Engineer: The target is acyl-homoserine-lactone synthase from Phenylobacterium sp.

Target sequence: MIQLIAAADRPTFQSELAEMYRQRKRVFVDRLRWEVPVVDGEFEIDQFDTEAAVYLVALGPDGAQLGSARLLPSTRPHLLSEVFPHLCERGVPKGDDVWEITRMCTTPGFQPAQPVRRQIMIAMVEFALLNGIRRFTLVSHMAYLSNILAVGWDCEPLGLPQPHGDQTIGAVVINVTPDTLMLLRKRAGVTGPVLHWTVSHAA

Starting binder: PKHDVKLTPRQAELIAAFINKGLKESPMNDPWFPKSVDDMDNSQAETYLKMVNVLAEYPGAEEFFKELKKYL

Analyst: Every structure and binding effect discussed here is predicted by computation, not measured.

Engineer: What does M51F do? In the binder's second helix, Met51 rests against the target's Leu145, Leu149 and Pro157.

Analyst: Computed binding goes up, and this becomes the running best. Phe51 keeps those contacts and adds target Cys155, Glu156 and Val172. The broad ring probably fills this largely nonpolar patch more completely.

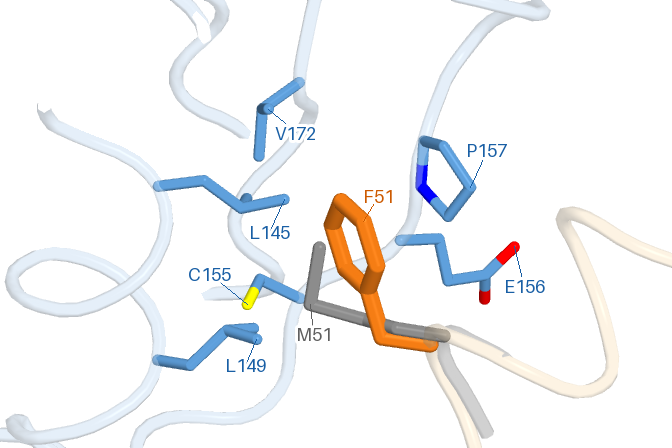
M51F near target Leu149, Pro157 and Val172, with the old side chain gray, the new one orange and target residues blue. In every panel, a dashed line is a polar contact in that particular model; the text goes by what most predictions agree on, which may be fewer bonds.

Engineer: And G22R, in the first helix, where glycine only grazes target Ser146?

Analyst: It ranks about the same and is set aside. Arg22 meets target Ser146 and hydrogen-bonds to Asn147, but binder Ile19 and Leu23 lose contacts, perhaps cancelling the gain.

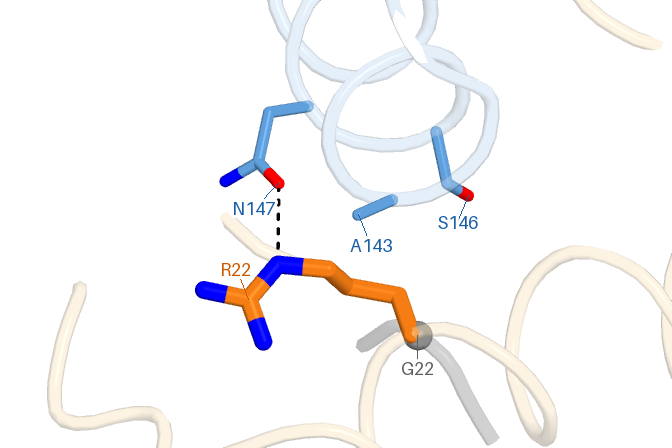
G22R beside target Ala143, Ser146 and Asn147.

Engineer: What about M28E with F51M? The binder's loop residue Met28 touches target Asn147, and Phe51 covers the patch around target Pro157.

Analyst: Predicted affinity holds level, so the running best stays. Glu28 touches target Gln114 and forms a salt bridge with Arg117, while Met51 returns to its smaller footprint. Since methionine alone ranks below phenylalanine, Glu28 may be compensating.

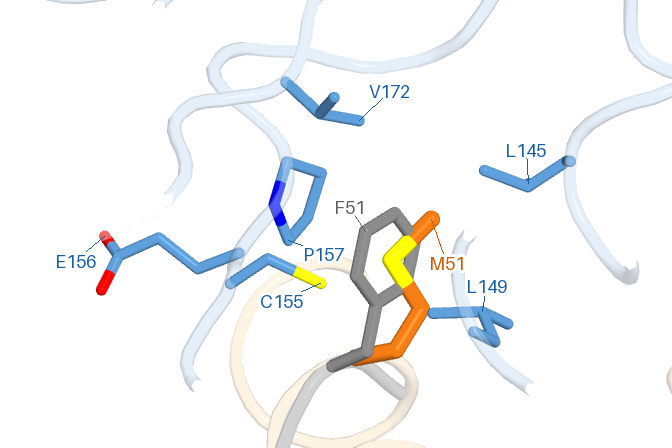
F51M among target Leu145, Leu149, Pro157 and Val172.

Engineer: How do Q44N and F64L fare? Gln44, in the second helix, hydrogen-bonds to target Ala150's backbone. Phe64, in the third, contacts target Met142, Leu160 and Pro161.

Analyst: The ranking hardly moves, and neither is kept. Asn44 preserves the hydrogen bond, and Leu64 gives up only target Leu160. The smaller side chains seem to do much the same jobs.

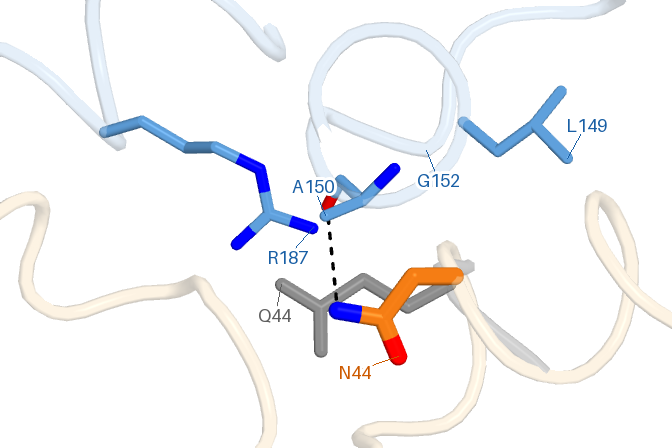
Q44N near target Ala150 and Arg187.

Engineer: And D41Y? That loop aspartate makes a salt bridge with target Arg187.

Analyst: Computed binding is essentially unchanged, and Asp41 stays. Tyr41 finds no lasting partner on the target, which suggests the salt bridge is dispensable.

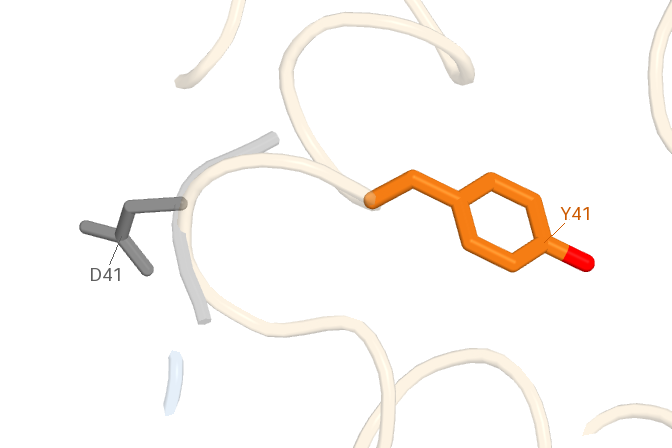
D41Y, with the old binder laid onto the new pose.

Engineer: What happens with S26N and T47S? The binder's loop Ser26 brushes target Asn147. Its second-helix Thr47 sits against target Leu149 and Gly152, hydrogen-bonding to the backbones of Gly152 and Trp153.

Analyst: The pair ranks worse and is dropped. Asn26 remains marginal, while Ser47 bonds to the backbones of target Leu149 and Trp153 but loses the packing against Leu149. Threonine's methyl group may matter, though this round cannot separate the mutations.

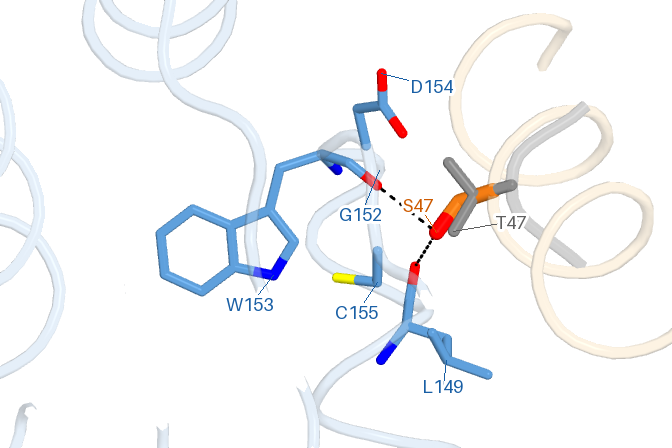
T47S beside target Leu149, Gly152 and Trp153.

Engineer: What of D30N, where the loop aspartate pairs with target Arg118?

Analyst: No real change in affinity is expected, so it is left out. Asn30 hydrogen-bonds to target Asn147 instead, possibly an even trade of polar contacts.

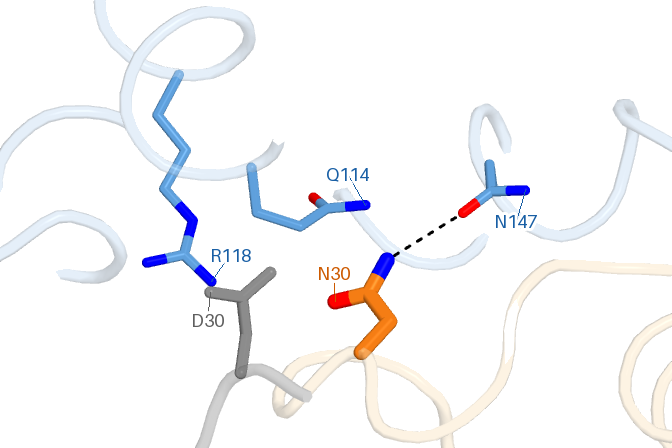
D30N near target Gln114, Arg118 and Asn147, with the old binder laid onto the new pose.

Engineer: Take Y58I with A61M. The binder's loop Tyr58 lies across target Glu89 and Pro157 through Leu160, hydrogen-bonding to the backbones of Pro157 and Leu158. Ala61, in its third helix, scarcely reaches target Leu160.

Analyst: Computed binding goes down sharply, and both are discarded. Ile58 retains target Glu89, Gly159 and Leu160 but loses Pro157 and Leu158, hydrogen bonds included. Met61 makes little contact, so the missing aromatic ring is the likelier cause.

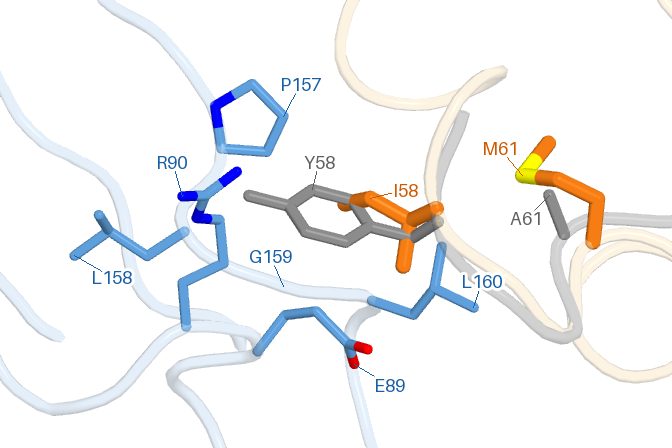
Y58I and A61M with target Glu89 and Pro157 through Leu160.

Engineer: And Y58W with L68F? Tyr58 has those same contacts, and Leu68, in the binder's third helix, skims target Met142.

Analyst: This ranks alongside the running best without replacing it. Trp58 covers the same target residues without the hydrogen bonds, and Phe68 settles against target Met142. Ring packing may suffice at 58, unless Phe68 masks a loss.

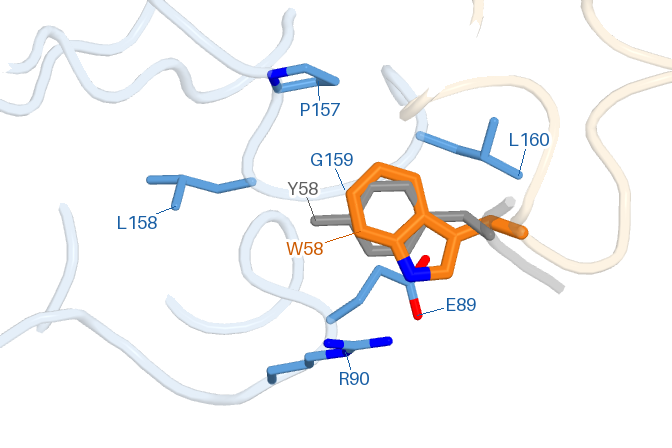
Y58W beside target Glu89 and Pro157 through Leu160.

Engineer: What about F51L alone? Phe51 touches target Leu145, Leu149, Cys155, Glu156, Pro157 and Val172.

Analyst: It is expected to reduce affinity, so Phe51 stays. Leu51 loses target Cys155, Glu156 and Val172. Like methionine, it is hydrophobic but apparently lacks the ring's coverage.

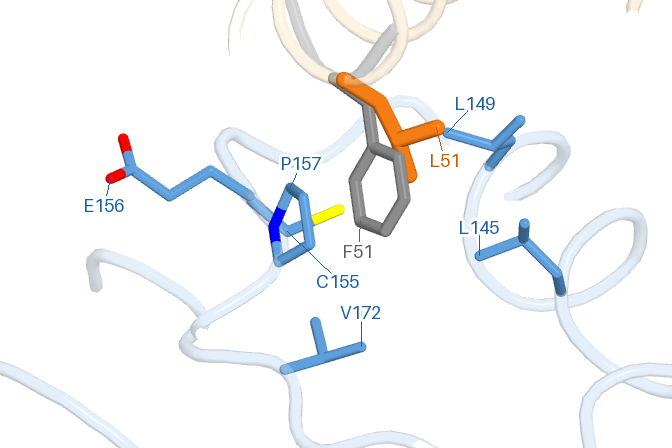
F51L among target Leu149, Cys155, Pro157 and Val172.

Engineer: How does Q44W do, replacing the glutamine bonded to target Ala150's backbone?

Analyst: It ranks worse and is not kept. Trp44 retains that bond and leans on target Ala150 and Arg187, while binder Ser43 loses its bond to Arg187. Bulk may be unwelcome here, but the contacts don't clearly explain the drop.

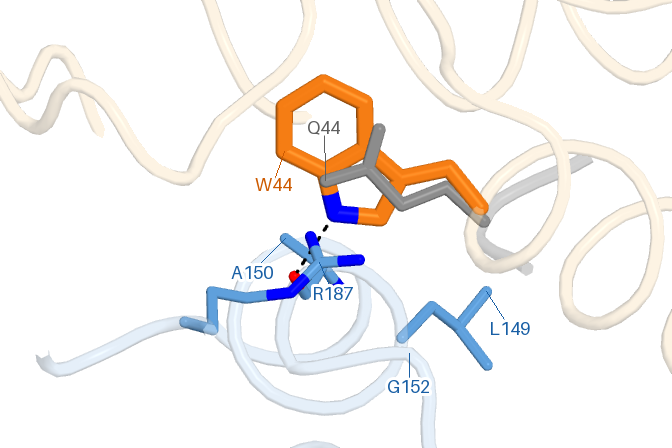
Q44W near target Ala150 and Arg187.

Engineer: And P34A with F51L? The binder's loop Pro34 rests on target Ala150, and Phe51 spans the patch that includes target Leu145 and Val172.

Analyst: Together they rank far worse, and neither carries forward. Ala34 hardly reaches target Ala150, and Leu51 holds only target Leu149 and Pro157. The fall exceeds that for F51L alone, so proline's packing or stiffness probably helps.

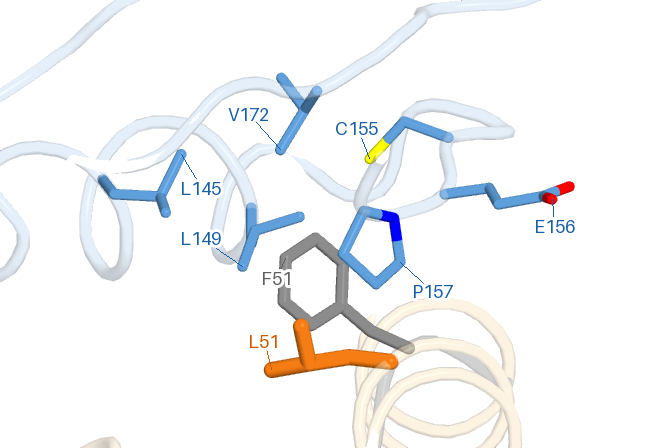
F51L with target Leu145, Leu149 and Pro157.

Engineer: What do Q44F and Y58H do? The old residues hydrogen-bond to the target backbone, Gln44 at Ala150 and Tyr58 at Pro157 and Leu158.

Analyst: They are expected to reduce affinity greatly and are dropped. Phe44 touches target Leu149 and Ala150 without the hydrogen bond, and His58 engages only target Glu89. Losing backbone bonds at both sites may be the cost.

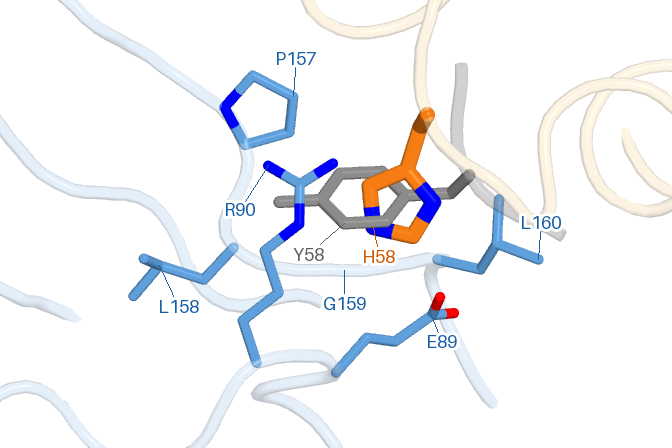
Y58H near target Glu89, Pro157 and Leu158.

Engineer: Suppose Y58H comes with L23F. Leu23, in the binder's first helix, touches target Ser146, while Tyr58 lines target Glu89 and Pro157 through Leu160.

Analyst: Computed binding stays about level, and the running best stands. Phe23 has no stable contact. His58 hydrogen-bonds to target Glu89 and here also touches Gly159 and Leu160. Histidine can apparently serve, which points to Phe44, or the combination, in the previous round.

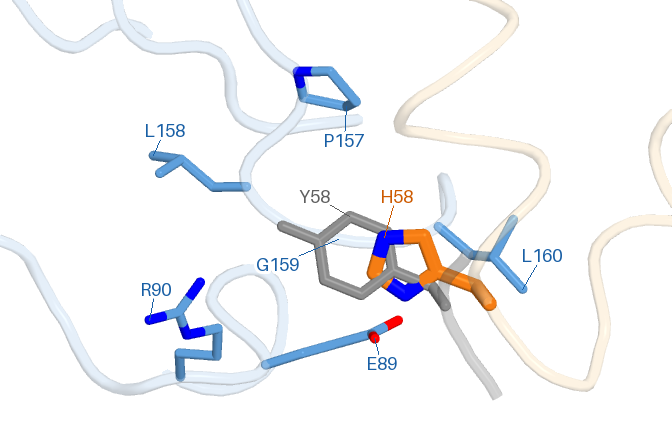
Y58H beside target Glu89, Gly159 and Leu160.

Engineer: What about A61M by itself, where alanine just grazes target Leu160?

Analyst: The rank is much the same, so Ala61 stays. Met61 now nestles against target Leu160 without evident benefit. That makes Y58I the probable source of the earlier pair's steep decline.

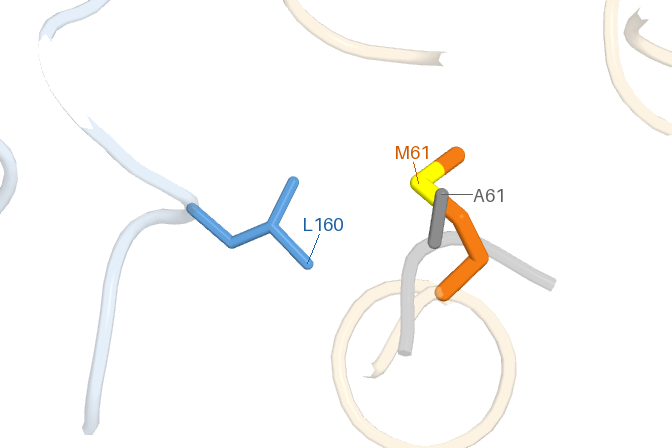
A61M next to target Leu160.

Engineer: And I19F? This first-helix isoleucine contacts target Leu145 and Ser146.

Analyst: Expected affinity is about equal, and the mutation is not adopted. Phe19 adds target Leu149, but binder Thr47 loses packing against target Gly152, perhaps offsetting it.

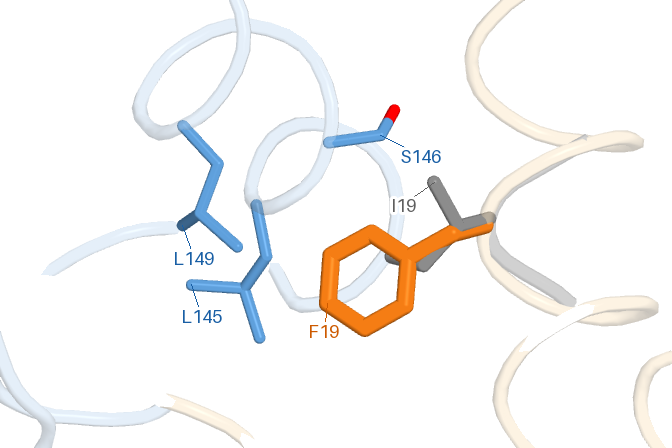
I19F near target Leu145, Ser146 and Leu149.

Engineer: How about K21L with S43A? In the binder's first helix, Lys21 has no persistent target contact. In its second, Ser43 hydrogen-bonds to target Arg187.

Analyst: The pair is expected to enhance affinity and joins the running best. Leu21 rests on target Met142 and Ala43 on target Gly152, although binder Phe18 and Ile19 lose packing. The new nonpolar contacts plausibly outweigh the losses, but neither mutation can be credited alone.

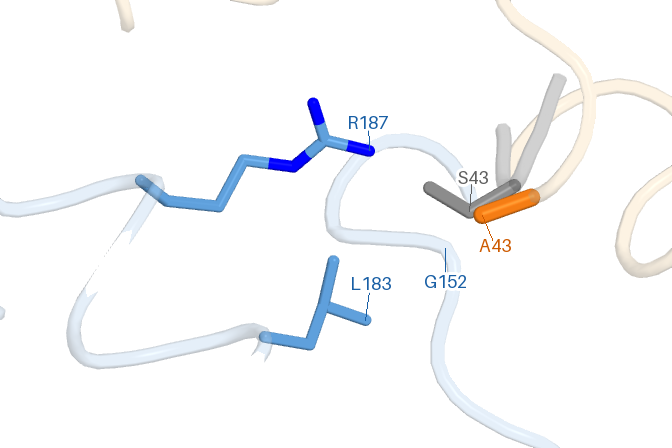
S43A near target Gly152, Leu183 and Arg187.

Engineer: Which design is best overall?

Analyst: The one carrying M51F, K21L and S43A, which ranks far better than the start and has a confidently predicted interface.

Its sequence: PKHDVKLTPRQAELIAAFINLGLKESPMNDPWFPKSVDDMDNAQAETYLKFVNVLAEYPGAEEFFKELKKYL

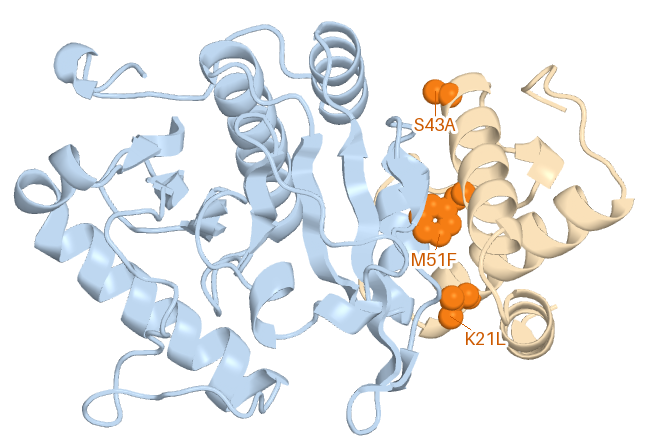
The final complex, with the target pale blue, the binder pale orange and the K21L, S43A and M51F side chains as orange spheres.

Engineer: So what does this target want from a binder?

Analyst: Most clearly, the predictions favor phenylalanine at binder position 51, covering target Leu149, Cys155 through Pro157, and Val172. They also favor an aromatic ring at 58, against target Glu89 and the loop around Gly159. Tyrosine adds backbone hydrogen bonds there, though tryptophan and histidine each hold level in one pairing.

Along target Ala150 to Trp153, they favor a modest amide at binder position 44 and, on evidence from paired mutations, threonine at 47 and proline at 34. Leucine at 21 and alanine at 43 are favored together, facing target Met142 and Gly152.

The binder's salt bridges from Asp30 and Asp41 each look replaceable, and extra contacts at 19, 22 or 61 bring no predicted gain. The predictions argue against leucine at 51, bulky aromatics at 44 and, probably, isoleucine at 58.